Design review of an antibody Fv against a putative pre-16S rRNA nuclease

The target is a putative pre-16S rRNA nuclease from Pseudomonadota. The site combines a loop and helix rich in lysine and arginine with a neighboring strand and part of another helix.

Target sequence: MTQTLLAFDYGTRKIGVAAGQDDTGSAQGVATIPTPSAVAQWDKIDALIDEWQPDTLVIGLALNGAREETTLSRLARQFGKQLHTRFGRDVRYIDETLTSDAADTLIRESQPAGKRITRRRQKARDQIAAELILQTYLHEQSDT

Starting Fv: VH: QITLKESGPTLVKPTQTLTLTCTFSGFSLSTSDLEVSWIRQPPGKALEWLASIDSDDEEDYNPSLKSRLTVTKDTSKNQVVLTMTNMDPVDTATYYCARGTLYAYDYWGQGTLVTVSS VL: DIQMTQSPSSLSTSVGDRVTITCRASQDVINALAWYQQKPGKAPKLLIYDASNLHSGVASRFSGSGSGTDFTFTISSLQPEDVATYFCQQDLVIPETFGQGTKLEIK

Structure prediction before any mutation:
């Protein structure tokens, strides 16, 4: 049966969210959730869970070049534990270094030298990053 | 139906402070994907972006005008307010408020002409 | 600031003709470019976003193309109601900036 997934690009200022289906292998950005003072806005996450009814929640881990945990990846794991505790849904993690060339290229192409990106484009980029996380997860699942 | 409307004075003297209100309906600034921006158009010239405020209360300002601009919102009234200090005749323009999605300004107010003259 | 330069500044042509307007950004804006139509005394109307995507409810005779610094806006067959000023806008980098506009008239 088709499973619905939400993927999260966790950040200390914002969380990008994408939704997808395992049978199509596609991912679509659906929200950017602010995290003021590194605190997730759980009412907005509740609404996304209610709307999408996901079977699986996927969280990107920003590991370093040696694929070791970083401060950010540890915070992302803590966020994943909070999601599991709150919703009881299956929580999976994906190493973002598996997506890094594509994501790095997208980020570099959308960030001109020395200029501030508009807030609208920053939100769009956050959602694209979540899309790439979900796409990578789905590709890794099909290889198994 | 989505609408925006600018209101405020149409004549301002040099050095005075301009305050404009954008009243909108058909949407709310409670979603994280929307913003309201102020954009002006001097007669016969290009549009100039002034300031934006989004559903997360984040504000952005045109750097060349930042010291003169303040944008605020009142979500209970569906209003966004622009304040521009030290007005000068070169600031004579039609002032618009517009709704921004992630990709463009899809709804604009009708605009209000503000003339700065002694 | 990123300068948006349109060409031509004005254009007069006949109903049914193909119209082409160009917009050049002084720096790479990827595809973060929109096209607007503005009739005299009216607010701008969104036509094209992200360089090539037609906004909902906009006639299919309008199209856009390009990426990076060079962008093109096309009306495939000019209609009388298309008399307006057309302008591009980049929204990648603060401050967002607009082209000077191209005034389109019918002969």

None of these antibodies has been made or assayed, so all structures and binding effects are predictions. Numbering is sequential along each chain and follows no antibody scheme. Antibody residues are labeled heavy-chain or light-chain. The target's basic stretch runs from K115 to K123, its strand from V30 to P34, and the other helix supplies K44 and L48.

Light-chain V93Y, in CDR-L3, leaves predicted binding unchanged. The valine rests against target K115, and tyrosine also reaches P112 and I117, while light-chain I30 loses touch with target E109. The wider contact brings no net benefit, and valine stays.

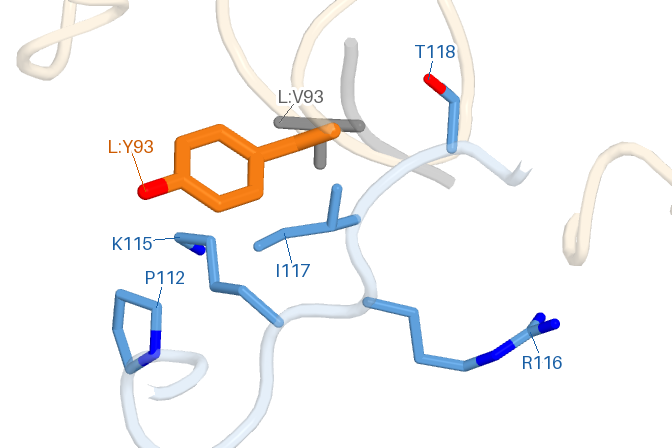
Light-chain V93Y near target P112, K115 and I117, with the old side chain in gray, the new one in orange and target residues in blue. Here and below, any dashes link polar atoms that lie close in one sampled model; some don't hold up in repeat predictions, and the text doesn't count them.

Heavy-chain G100I + light-chain D91N is predicted to be harmful. The CDR-L3 aspartate forms salt bridges with target R120 and R121, while the CDR-H3 glycine only grazes R120. The variant cannot be placed reliably on the target. Lost charge and added bulk are both plausible causes, and neither mutation is kept.

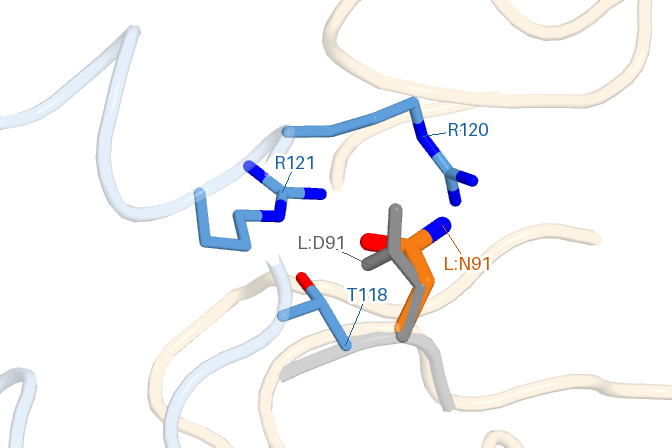
Light-chain D91N overlaid on the parent pose, beside target T118, R120 and R121.

Heavy-chain L102V reduces predicted binding and is dropped. This CDR-H3 leucine lies against target K123 and A124. Valine is shorter and branches closer to the backbone, so it may fit that helix poorly, although there is no dependable model of the variant complex to confirm this.

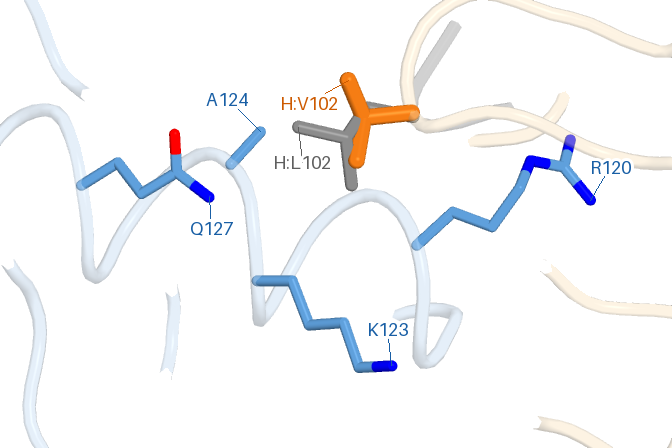
Heavy-chain L102V overlaid on the parent pose, near target K123 and A124.

With heavy-chain D54Q, in CDR-H2, predicted binding is about the same. Salt bridges to target R119 and K123 give way to packing against R119 and a hydrogen bond to K123. New hydrogen bonds from heavy-chain D60 to the target R119 backbone and from heavy-chain Y103 to target E131 may compensate. The parent sequence keeps its aspartate.

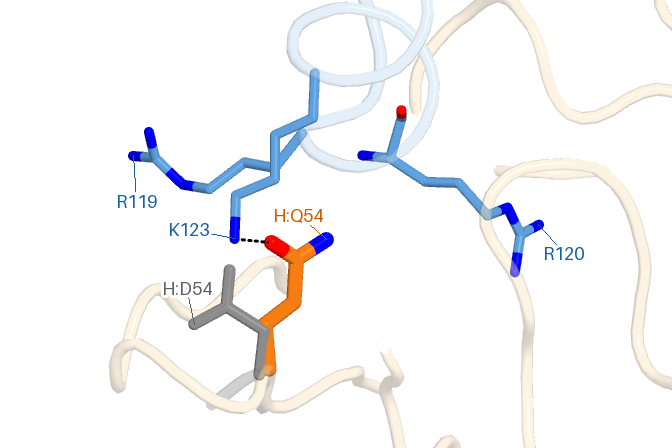
Heavy-chain D54Q beside target R119 and K123, with the parent overlaid on the variant pose.

Heavy-chain E58D, also in CDR-H2, is predicted to be harmless. The shorter acid preserves both the packing and the salt bridge with target R119, which probably explains the tolerance. It offers no gain and is not carried forward.

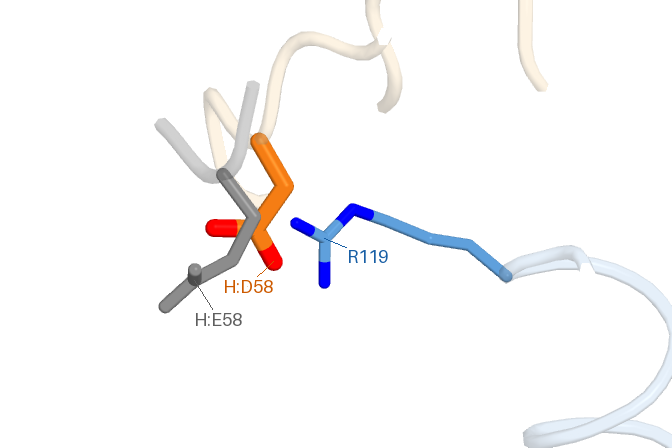
Heavy-chain E58D next to target R119.

Heavy-chain T101W is expected to hurt. This CDR-H3 threonine hydrogen-bonds to target R120 through its backbone. Tryptophan could in principle do the same, but its large ring may disturb the loop. The variant's position on the target is too uncertain to tell, and threonine remains.

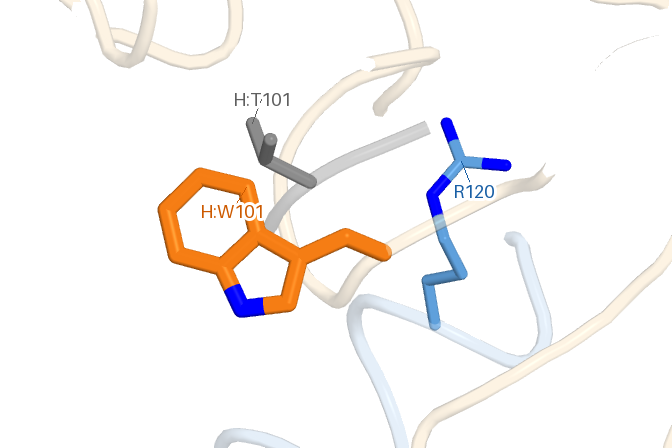
Heavy-chain T101W next to target R120.

Heavy-chain D33N, in CDR-H1, improves predicted binding. Both side chains hydrogen-bond to target Q127, and neighboring heavy-chain S32 now touches target A31. Since glutamine is uncharged, an amide may serve as its partner at a lower desolvation cost than a carboxylate. This variant becomes the parent sequence.

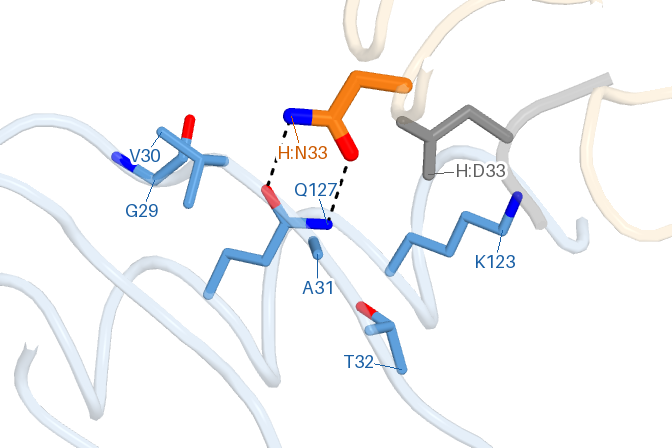
Heavy-chain D33N among target V30, A31, T32 and Q127.

Heavy-chain E58D+L102I is predicted to diminish binding and is set aside. The aspartate still touches target R119 but this time forms no salt bridge, and isoleucine keeps target A124 while losing K123. Heavy-chain D56 also loses its salt bridge to target K44. Given the earlier single mutations, replacing the leucine with another beta-branched residue is the likelier cause, though the pair does not isolate it.

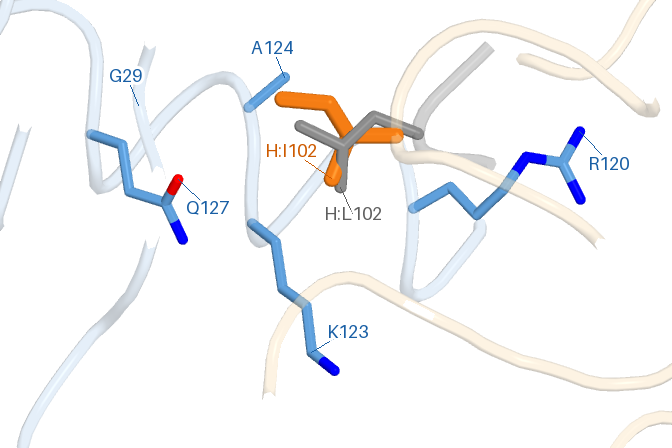
Heavy-chain L102I near target K123, A124 and Q127.

Heavy-chain S55D+D56N is predicted to boost binding greatly. In CDR-H2, the serine scarcely reaches target K123, whereas the new aspartate forms a salt bridge with it and uses its backbone to hydrogen-bond to target K44. The asparagine gives up salt bridges to target K44 and K123, stays against P34, and hydrogen-bonds to K44 and the T32 backbone. Elsewhere, heavy-chain N33 gains a hydrogen bond to the target V30 backbone, the heavy-chain E59 backbone bonds to target R119, and light-chain I30 meets target S110. Shifting the charge by one residue seems to satisfy the lysine while placing a hydrogen-bond donor by the strand. The two mutations share the credit and enter the parent sequence together.

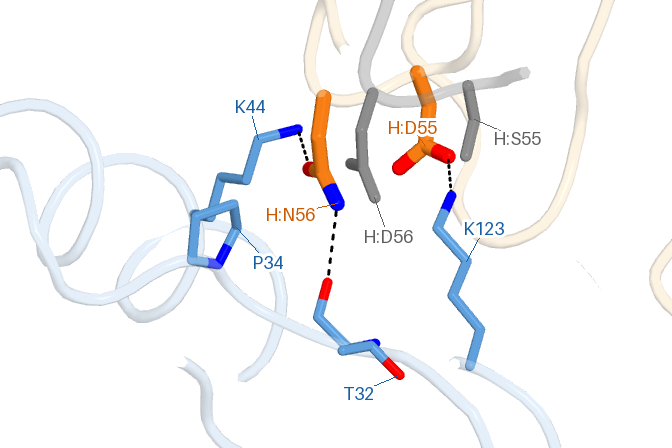
Heavy-chain S55D+D56N with target T32, P34, K44 and K123.

Predicted binding is reduced by heavy-chain N56W+D60Y. Tryptophan keeps the bond to the target T32 backbone and spreads over T32, I33, P34 and K123, but lacks the hydrogen bond to K44. Tyrosine touches target R119 without the aspartate's salt bridge, and the heavy-chain E59 backbone bond to that arginine disappears. The extra packing apparently fails to repay the lost polar contacts, so the parent sequence stands.

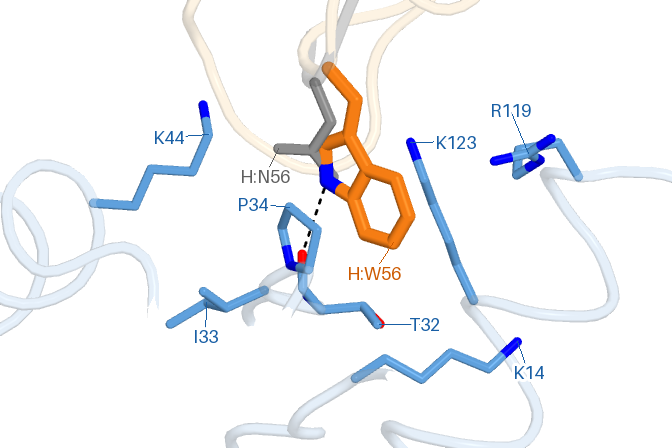
Heavy-chain N56W with target T32, I33, P34, K44 and K123.

Heavy-chain S32F + light-chain Q89T is expected to help. In CDR-H1, serine contacts only target A31, while phenylalanine also reaches K44 and L48. In CDR-L3, glutamine brushes target R120 and threonine makes no consistent contact. Three contacts are lost: heavy-chain E59 with target R119, heavy-chain Y103 with target R121, and light-chain I30 with target S110. Burial of nonpolar surface by the ring is a reasonable explanation, but an indirect contribution from the threonine cannot be excluded. Both mutations are carried forward.

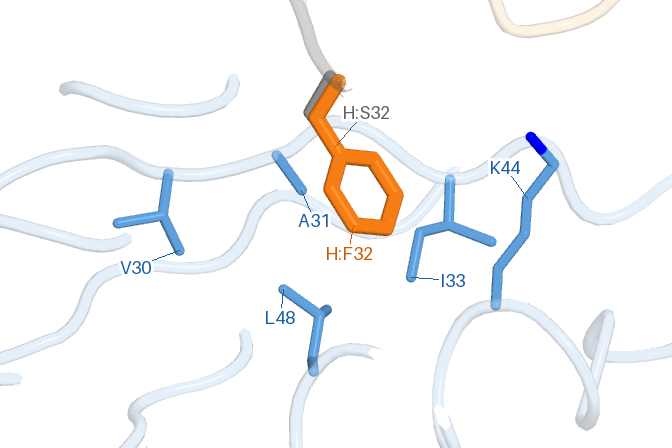
Heavy-chain S32F near target A31, K44 and L48.

Heavy-chain N56R + light-chain V93I sharply reduces predicted binding and is discarded. Arginine still lies against target P34, but it loses the hydrogen bonds to T32 and K44 and brings positive charge close to R119 and K123. The heavy-chain D55 backbone also lets go of target K44, although the heavy-chain Y103 backbone gains a bond to target R121. Isoleucine touches target K115 just as valine does, so suspicion falls mainly on the arginine.

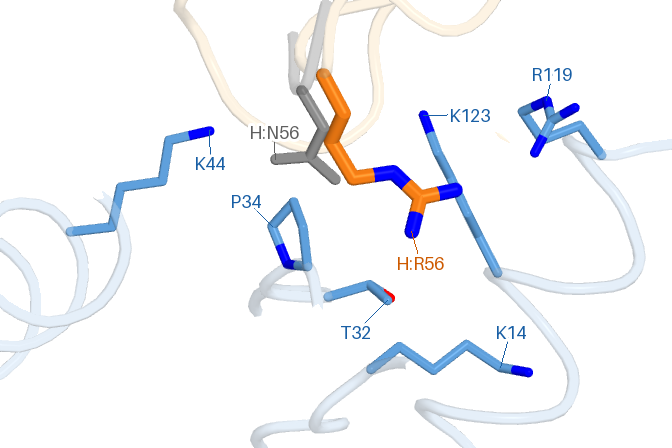
Heavy-chain N56R among target P34, K44, R119 and K123.

Heavy-chain N33T is predicted to be very harmful. Asparagine links the target's strand and helix by hydrogen-bonding to the V30 backbone and to Q127. Threonine makes neither bond, probably because its hydroxyl lacks the reach and the two bonding groups of an amide. Farther away, light-chain Q27 loses a hydrogen bond to target K115, while the light chain picks up contacts with target S110 and P112. Asparagine is retained.

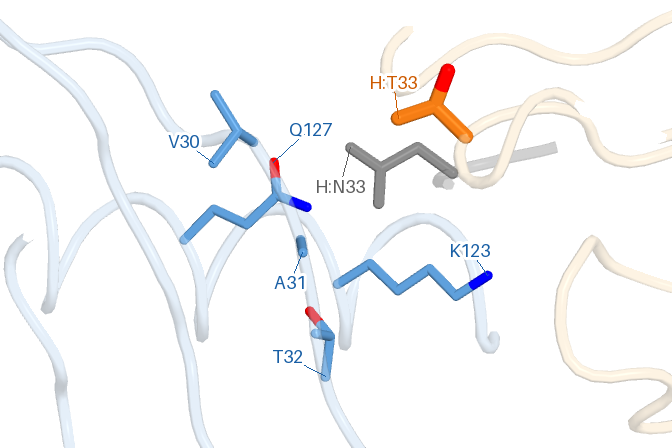
Heavy-chain N33T near target V30 and Q127.

Heavy-chain L34P + light-chain Q27D is expected to hurt badly and is not adopted. In CDR-L1, aspartate turns the hydrogen bond with target K115 into a salt bridge. In CDR-H1, leucine has only marginal contact with target K123 and proline has no stable contact, yet heavy-chain F32 loses its packing against target A31, K44 and L48. Proline restricts the backbone and may reshape the loop that presents the ring.

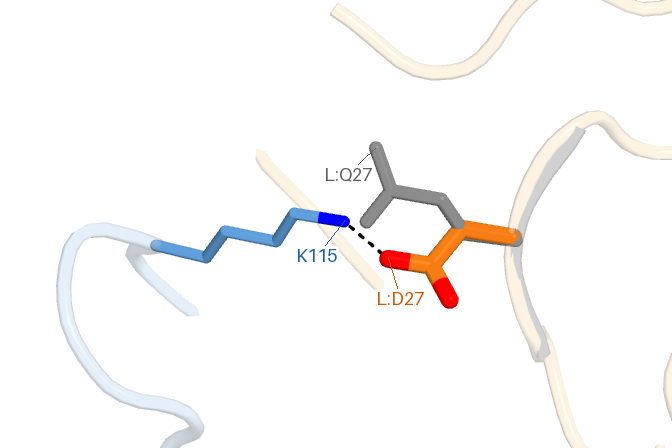
Light-chain Q27D beside target K115, with the parent overlaid on the variant pose.

Predicted binding is essentially unchanged with heavy-chain E35D + light-chain D50Q. The shorter CDR-H1 acid keeps its salt bridge to target R120, though both it and light-chain D91 stop packing against that residue. In CDR-L2, glutamine gives up the salt bridge to target R121. Restored contacts from heavy-chain E59 to target R119 and from light-chain I30 to target S110 may offset these losses. The parent sequence stays as it is.

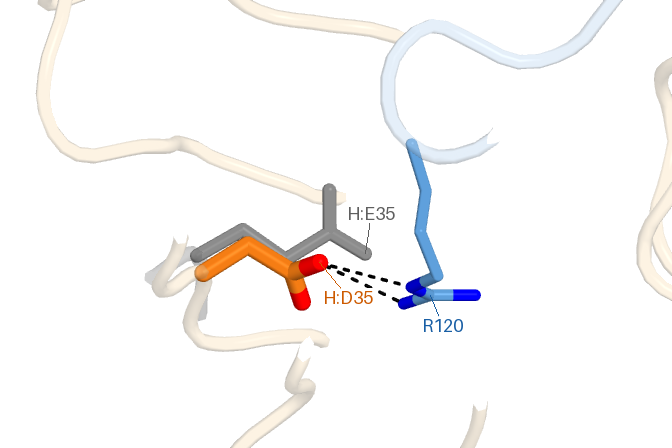
Heavy-chain E35D next to target R120.

The best design overall carries heavy-chain S32F+D33N+S55D+D56N and light-chain Q89T. Its predicted binding is greatly improved over the starting Fv, and its interface is modelled with confidence.

Final Fv: VH: QITLKESGPTLVKPTQTLTLTCTFSGFSLSTFNLEVSWIRQPPGKALEWLASIDDNDEEDYNPSLKSRLTVTKDTSKNQVVLTMTNMDPVDTATYYCARGTLYAYDYWGQGTLVTVSS VL: DIQMTQSPSSLSTSVGDRVTITCRASQDVINALAWYQQKPGKAPKLLIYDASNLHSGVASRFSGSGSGTDFTFTISSLQPEDVATYFCTQDLVIPETFGQGTKLEIK

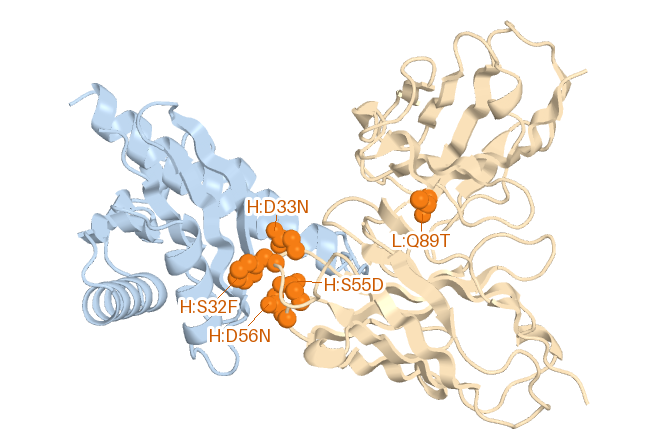
The whole final complex, with the target in pale blue, the antibody in pale orange and side chains that differ from the start as orange spheres.

The predictions favor a binder that meets the target's basic stretch with acids. Heavy-chain E58 and D60 pair with target R119, and heavy-chain D54 and D55 with target K123. Heavy-chain E35 and light-chain D91 and E96 surround target R120, while light-chain D50 and D91 engage target R121. Light-chain L92 and I94 hold the target loop through backbone hydrogen bonds. Some acids appear dispensable, since glutamine is tolerated at heavy-chain 54 and, in a paired variant, at light-chain 50.

Toward the strand, the predictions favor neutral side chains: asparagines at heavy-chain 33 and 56 to bond with the target backbone, and phenylalanine at heavy-chain 32, tried only alongside light-chain Q89T, to cover target A31, K44 and L48. Leucine is preferred at heavy-chain 102. Single mutations argue against threonine at heavy-chain 33, tryptophan at 101 and valine at 102. With less certain attribution, paired mutations argue against proline at heavy-chain 34, arginine or tryptophan at 56, isoleucine at 100 or 102, and removing the charge from heavy-chain D60 or light-chain D91.